# Tuning a minibinder against a Clostridium DUF2577 protein

The target is a DUF2577 domain-containing protein from Clostridium.

Target sequence: MNIGDPYVSILQRMQNQGKKYNPPPIEIGTVTSSDPLTIKVGDQPLTKDNILVADFLLSNYKRKISIPSTSATGTAEDKSISNIAIPDAELSFTDGLKKDDMVACLATSNEQTYILLCRVVKL

Starting binder sequence: SKSLRERIGEVTYENEMGATVEVIQRDERLTLNLSNVRDLTPEQKVQLMAHGVMKLIKAIEKADQ

This is the structural model for those sequences.
Amino acid sequence: MNIGDPYVSILQRMQNQGKKYNPPPIEIGTVTSSDPLTIKVGDQPLTKDNILVADFLLSNYKRKISIPSTSATGTAEDKSISNIAIPDAELSFTDGLKKDDMVACLATSNEQTYILLCRVVKL
Amino acid sequence: SKSLRERIGEVTYENEMGATVEVIQRDERLTLNLSNVRDLTPEQKVQLMAHGVMKLIKAIEKADQ
């Protein structure tokens, strides 16, 4: 490739257009600590200042649920349970991300921040 | 007696697998906090919640006596 002529300018434009049409890949991160939350993507450690976390991945994230009448079995307080309905309640899970969890991550356009999208598992 | 949604109460139930549910009735709101449930099926989670809710109901009934 000859340097310092119109062909070099065209090549640079083609390279720049290729970058615009190649969106960043989803990367797999690994949780290195749960509190404070830290992850590693490749060799890059990321801390609270460098991550955005999908809210449902956080411990104690609350959501509204309704469970219509459904069968349930067992004994509670010396009485048999045959069905249950929970028509309007808040549900949370106390467990957040844990060390060694794998998470799907997407870098933002400035590459200073990663978005943690979801936990993933290997089957 | 009083409806579950009008009472202030709190109970915890742990099943055979070590999963827990905390059931809280406060300010006309029922809250369920589940812990150690990653290995439970959806049906097992429903069963866990059912046991917790029944435990709360019975605790409220005893307090009314």

Every structure and binding outcome here is a prediction, and none has been measured.

## Trial 1: Positions 34 and 55

The binder takes L to F at position 34 and K to E at position 55. L34, on its third strand, pairs with the target backbone and rests against target L91 and F93, while the helix residue K55 touches target E77.

The variant scores far below the starting design, which remains the incumbent. No reliable complex emerges. The larger ring may crowd the strand pairing, but this trial cannot separate that from the charge reversal.

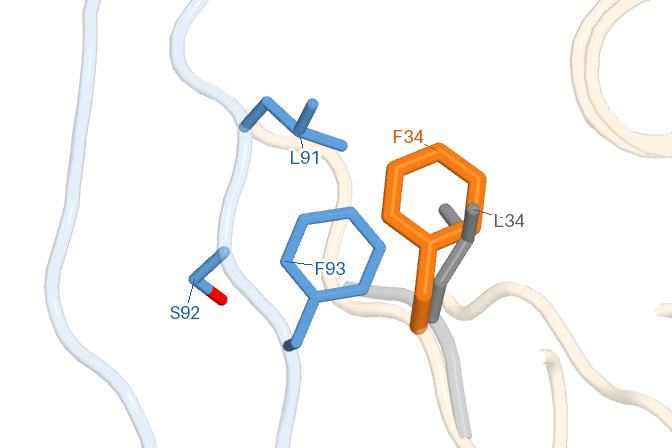
L to F at position 34, overlaid on the earlier pose, with the old side chain gray, the new one orange and target L91, S92 and F93 blue. The close-ups each come from a single predicted structure, whose polar contacts are dashed; some don't hold up in repeat predictions, and the text doesn't count them.

## Trial 2: Positions 30, 38 and 51

The substitutions are L to F at position 30, R to Y at position 38 and H to L at position 51. The strand residue L30 contacts target A89, the loop residue R38 forms a salt bridge with target D101, and H51 on the helix meets target T75 and A76.

Predicted binding is much weaker, and the binder's placement is uncertain. Tyrosine cannot supply arginine's positive charge, which is one plausible cause.

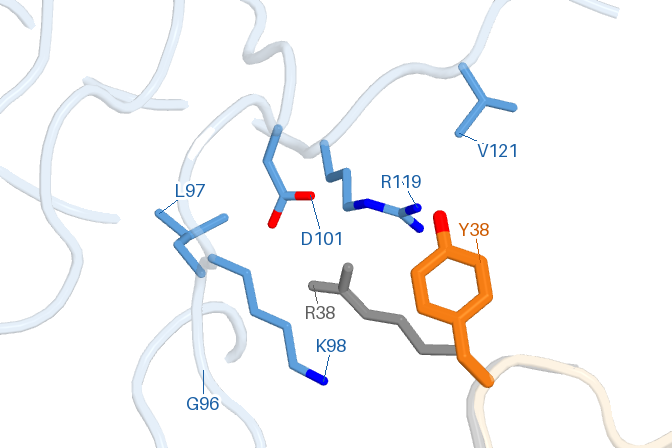
R to Y at position 38, overlaid on the earlier pose near target G96, K98, D101 and R119.

## Trial 3: Positions 29 and 55

R to K at position 29 accompanies K to E at position 55. On the strand, R29 makes a salt bridge with target E90, and on the helix K55 touches target E77.

This design is superior by the score and becomes the incumbent. K29 only grazes target E90, and E55 has no lasting contact. Elsewhere, binder M49, V53 and M54 gain contacts with target I65, I86 and T73 respectively, while binder Q47 and A50 loosen. A better-seated helix may explain the gain. Since E55 is tolerated here, F34 looks the likelier problem in trial 1.

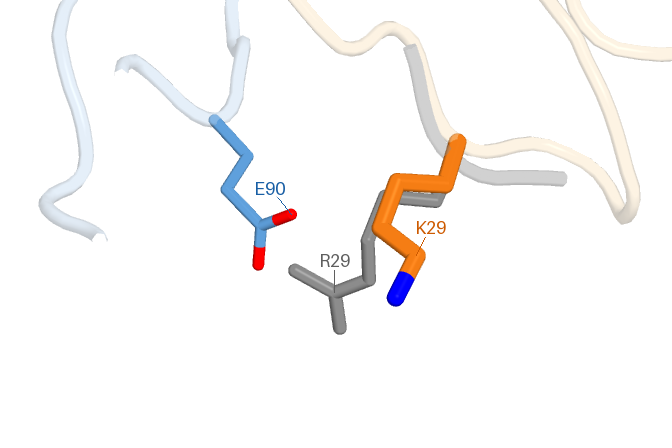
R to K at position 29, beside target E90.

## Trial 4: Positions 46 and 50

The helix receives V to I at position 46 and A to Y at position 50. V46 sits against target I67 and T70, and A50 lightly brushes target T70, A72, I84 and I86.

The result is less likely to bind, by the model. Neither new residue keeps a steady contact, and binder M49 loses target I65. The added bulk may push the helix out of place.

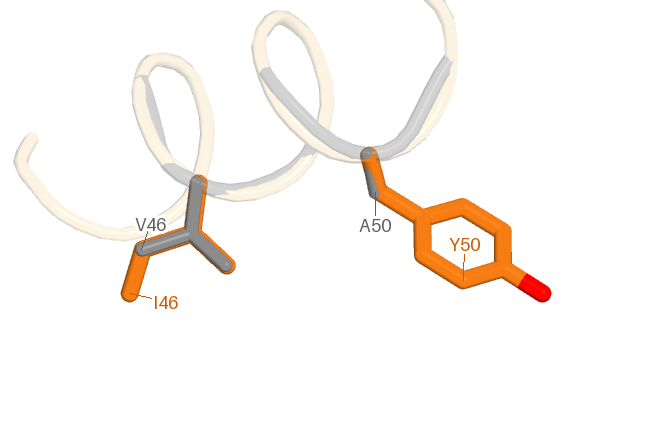
A to Y at position 50 and V to I at position 46, with the old binder overlaid on the new pose and no target residue close enough to draw.

## Trial 5: Positions 46 and 50

The same sites now take V to L at position 46 and A to S at position 50, replacing the valine against target I67 and T70 and the alanine near target I84.

The pair scores below the incumbent. S50 contacts target I84, but L46 hardly reaches target I67, and binder M49 again loses target I65. Valine's compact shape may fit better than either larger side chain.

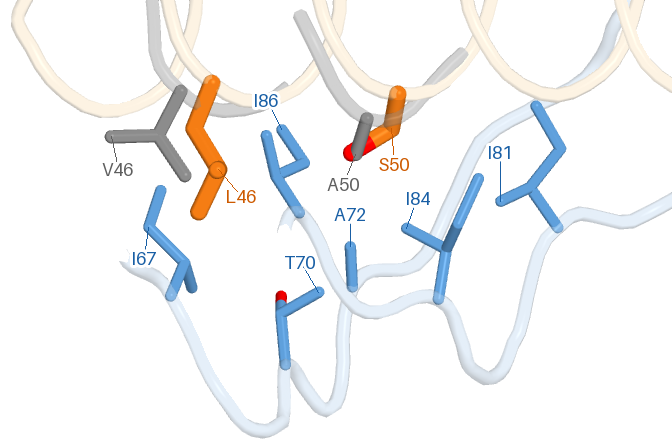
A to S at position 50 and V to L at position 46, with target I67, T70, I84 and I86.

## Trial 6: Positions 34 and 53

Next come L to K at position 34 and V to P at position 53. L34 lies against target L91 and F93, and V53, within the helix, against target I84 and I86.

By the model, this variant is far less likely to bind, and it has no dependable pose. Both changes are suspect: lysine brings charge to a hydrophobic patch, and proline tends to break helices.

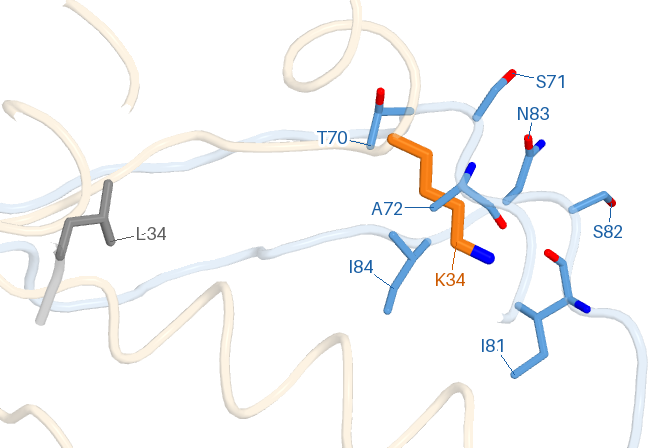
L to K at position 34, with the variant overlaid on the earlier pose and target T70 to A72 and I81 to I84 drawn.

## Trial 7: Positions 29 and 58

K to R at position 29 restores the original residue, alongside K to W at position 58. K29 skims target E90, and the helix residue K58 touches target A76.

Predicted binding is weaker. R29 brushes target K64 and E90 without recovering its salt bridge, while W58 lies against target A76 and E77. These contacts do not explain the decline.

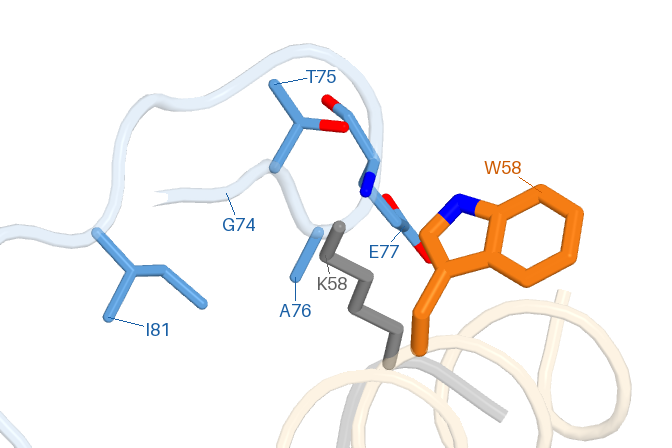
K to W at position 58, near target G74 to E77 and I81.

## Trial 8: Positions 30 and 54

This trial combines L to F at position 30 with M to L at position 54. L30 touches target A89, and M54 reaches from the helix to target A72, T73, G74 and I81.

The design is markedly inferior by the score. F30 keeps its backbone hydrogen bond with target E90 but loses target A89. L54 meets target I81 and I84, giving up the other methionine contacts. Both replacements are hydrophobic, so shape is the likely issue.

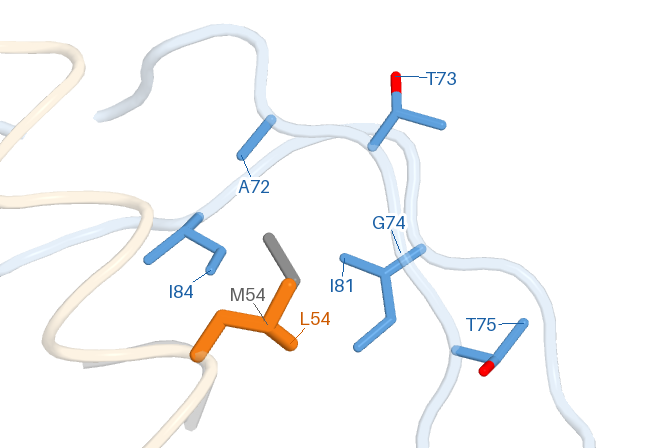
M to L at position 54, among target A72 to T75, I81 and I84.

## Trial 9: Positions 32 and 49

The changes are L to Y at position 32 and M to L at position 49. The strand residue L32 contacts target I86 and A89, and M49 contacts target I65 and I67.

The variant scores below the incumbent. Y32 preserves the old contacts, but L49 shifts to target I86. Binder L30 and K45 also lose their packing against target A89 and F93. These losses may outweigh new polar contacts, including a salt bridge from binder K29 to target D88.

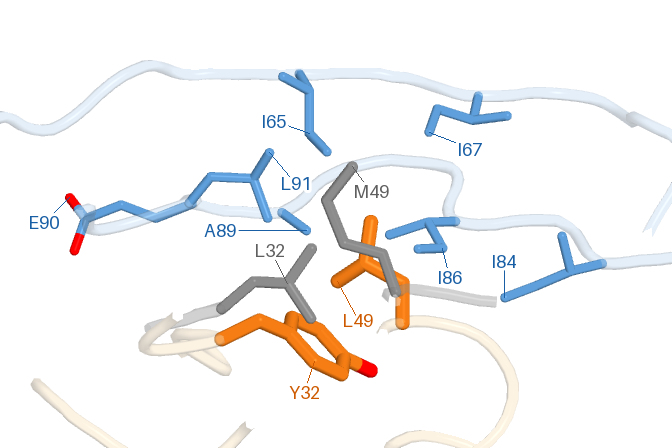
L to Y at position 32 and M to L at position 49, with target I65, I67, I86 and A89.

## Trial 10: Positions 29, 33 and 37

Three substitutions arrive together: K to L at position 29, N to S at position 33 and V to A at position 37. K29 grazes target E90, N33 hydrogen-bonds to target S92, and the loop residue V37 touches target F93.

Predicted binding is stronger, and all three pass into the new incumbent. L29 and S33 make only faint contacts, but A37 gains a backbone hydrogen bond to target D95, and binder S35 settles against target T94. Smaller side chains may let the strand's end and the loop sit closer, though no single change can be credited.

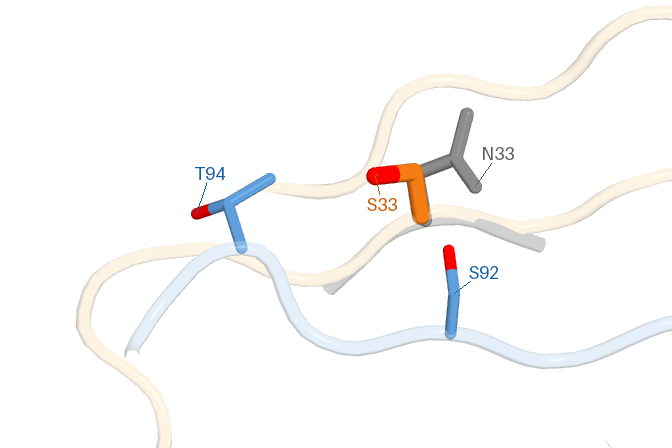
N to S at position 33, beside target S92 and T94.

## Trial 11: Positions 38 and 50

R to K at position 38 is paired with A to V at position 50. R38 bridges to target D101 and hydrogen-bonds to the backbone of target G96, while A50 touches target I84.

The design scores far below the incumbent, with no trustworthy pose. Lysine keeps the charge but lacks arginine's branched array of hydrogen-bond donors, and valine may crowd the helix face. Either could be responsible.

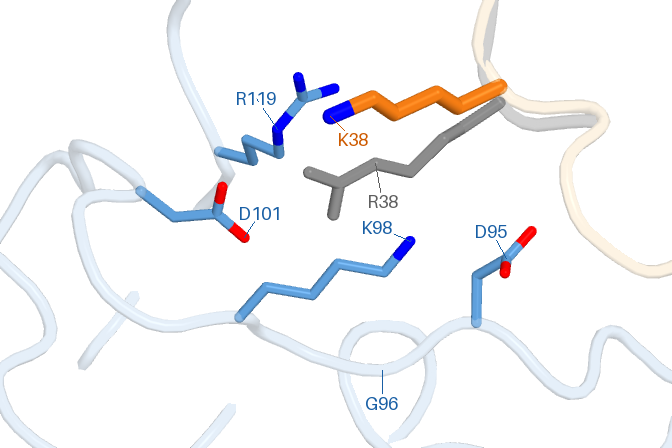
R to K at position 38, overlaid on the earlier pose with target D95, G96, K98, D101 and R119.

## Trial 12: Positions 31 and 49

Here the binder takes T to R at position 31 and M to L at position 49. T31, on the strand, just reaches target E90, and M49 nestles among target I65, I67 and L91.

By the score, the result is inferior. R31 forms a salt bridge with target E90 and the strand gains some packing, but L49 only skims its hydrophobic neighbors. As in trial 9, a new salt bridge seems not to make up for losing methionine's reach.

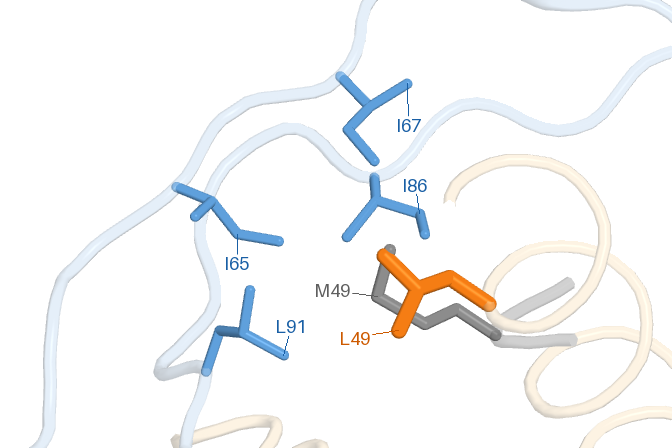
M to L at position 49, among target I65, I67, I86 and L91.

## Trial 13: Positions 31 and 36

The substitutions are T to N at position 31 and N to Q at position 36. T31 lightly touches target E90, and N36, in the loop, makes a backbone hydrogen bond to target D95.

Predicted binding is far weaker. The complex is too uncertain for its contacts to explain why. Asparagine generally favors strands less than threonine does, and glutamine may suit the turn less than asparagine.

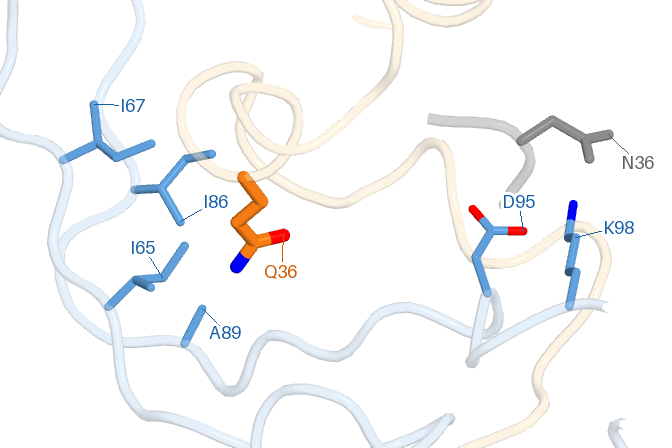
N to Q at position 36, overlaid on the earlier pose, with target residues including D95 and K98.

## Trial 14: Positions 37 and 47

A to T at position 37 comes with Q to Y at position 47. A37 has its backbone hydrogen bond to target D95, whereas Q47 on the helix has no consistent partner.

This variant is much less likely to bind, by the model, and cannot be placed with confidence. A branched threonine might disturb the loop, or tyrosine might obstruct the helix, but the cause is unresolved.

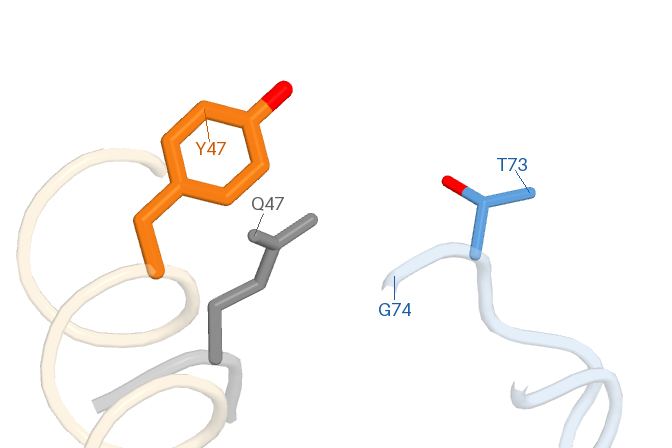
Q to Y at position 47, near target T73 and G74.

## Trial 15: Positions 29, 34 and 45

This trial makes L to K at position 29, L to V at position 34 and K to W at position 45. L29 brushes target K64 and E90, while L34 and the helix residue K45 both lean on target F93.

The combination scores far below the incumbent and yields no reliable complex. An earlier incumbent carried K29, so suspicion falls on the shorter valine and the bulky tryptophan around target F93.

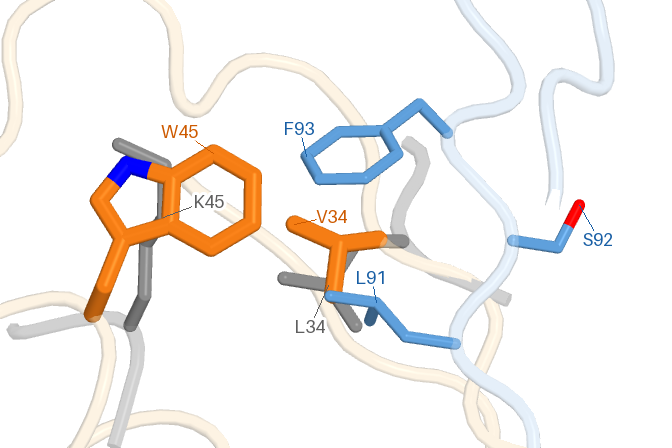
L to V at position 34 and K to W at position 45, with target L91, S92 and F93.

## Trial 16: Positions 30, 38 and 50

The binder receives L to V at position 30, R to D at position 38 and A to I at position 50. L30 contacts target A89, R38 pairs with target D101, and A50 meets target I84.

The design is greatly inferior by the score, and its pose is unsettled. Aspartate would put a negative charge near target D95 and D101, although the two altered hydrophobic shapes could also contribute.

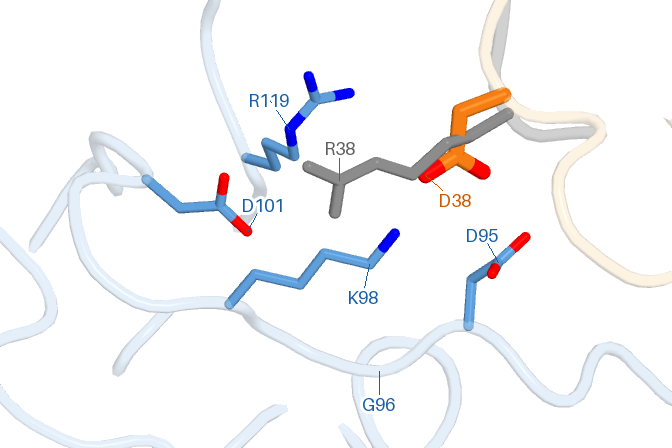
R to D at position 38, overlaid on the earlier pose with target D95, G96, K98, D101 and R119.

## Trial 17: Positions 58 and 61

Toward the helix's end, the changes are K to Q at position 58 and E to D at position 61. K58 scarcely touches target A76 and E77, and E61 has no stable contact.

The pair scores above the incumbent and replaces it. Q58 contacts target G74 and hydrogen-bonds to the backbone of target T75. D61 contacts target A76 and bonds to the backbone of target E77. Binder Q47 and I57 also pick up target T70 and I84. Together, the shorter polar side chains may anchor the helix to exposed target backbone.

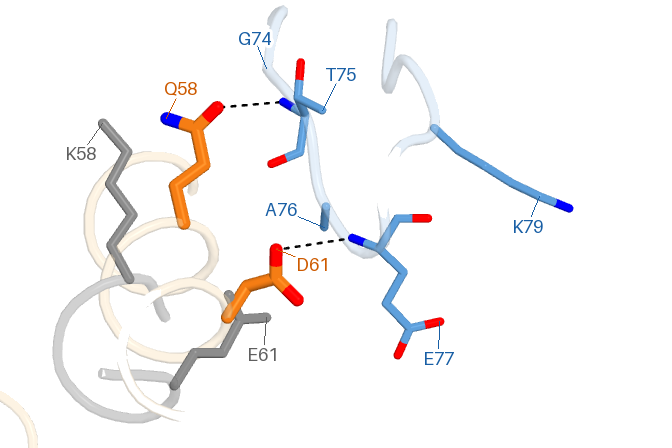
K to Q at position 58 and E to D at position 61, with target G74 to E77 and K79.

## Trial 18: Positions 34 and 49

L to W at position 34 joins M to I at position 49. L34 touches target F93, and M49 contacts target I65, I67 and L91.

Predicted binding is much weaker. W34 keeps the strand pairing and touches target L91 and F93, but I49 retains only target I67. Binder S35 and A37 lose hydrogen bonds to target T94 and D95. Despite new polar contacts elsewhere, the large ring may displace the loop while isoleucine underfills methionine's site.

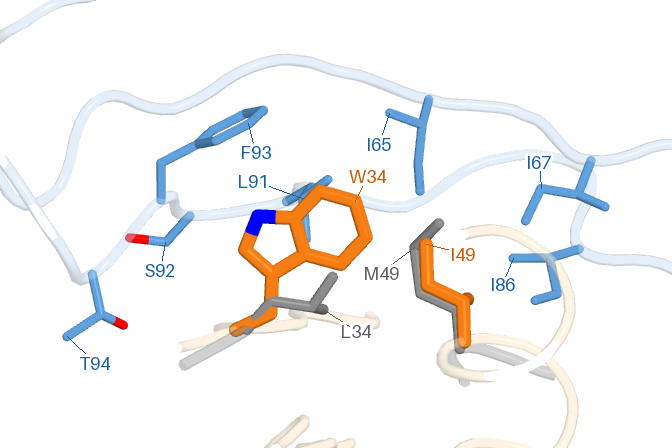
L to W at position 34 and M to I at position 49, with target I65, I67, L91, F93 and T94.

## Trial 19: Positions 30 and 34

The strand takes L to F at position 30 and L to F at position 34. Both leucines pair with the target backbone, and their side chains touch target A89 and F93 respectively.

The variant is far less likely to bind, by the model, and no convincing pose appears. As earlier trials suggest, aromatic rings may fit poorly along this strand.

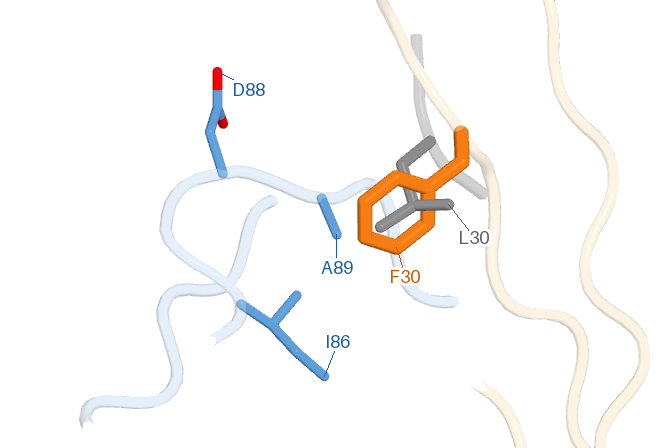
L to F at position 30, overlaid on the earlier pose near target I86, D88 and A89.

## The final design

The incumbent from trial 17 is the best overall. It scores far above the start and has a confidently predicted interface. It carries R to L at position 29, N to S at position 33, V to A at position 37, K to E at position 55, K to Q at position 58 and E to D at position 61.

Final binder sequence: SKSLRERIGEVTYENEMGATVEVIQRDELLTLSLSNARDLTPEQKVQLMAHGVMELIQAIDKADQ

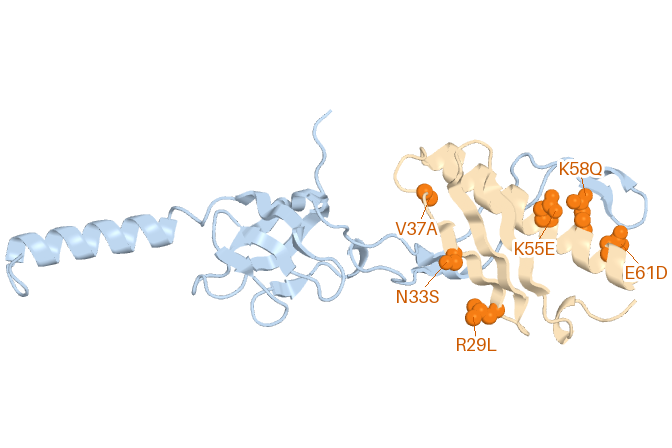
The final complex, with the target pale blue, the binder pale orange and side chains that differ from the start as orange spheres.

## What this target wants from a binder

The predictions favor a binder strand that pairs backbone to backbone with target E90, S92 and T94, with leucines at binder positions 30, 32 and 34 covering target A89 and F93. In the following loop, they favor N36 and a small A37 hydrogen-bonding to target D95, and an arginine at position 38 reaching target D101.

On the binder helix, the favored pattern is compact residues at positions 46 and 50 and flexible methionines at 49 and 54. M49 spans target I65, I67 and L91, while V53, M54 and I57 together cover target I81, I84 and I86. Modest polar side chains at binder positions 58 and 61 add hydrogen bonds to the target backbone.

The predictions disfavor aromatic rings in place of the strand leucines, extra bulk at positions 46 and 50, proline within the helix, and every tested replacement of binder L34, R38 or M49. A salt bridge from binder position 29 or 31 is no guarantee of stronger predicted binding. Because substitutions always come in groups, these preferences are inferences, firmest where several trials agree: keep the strand leucines, the loop arginine and the helix's close hydrophobic fit.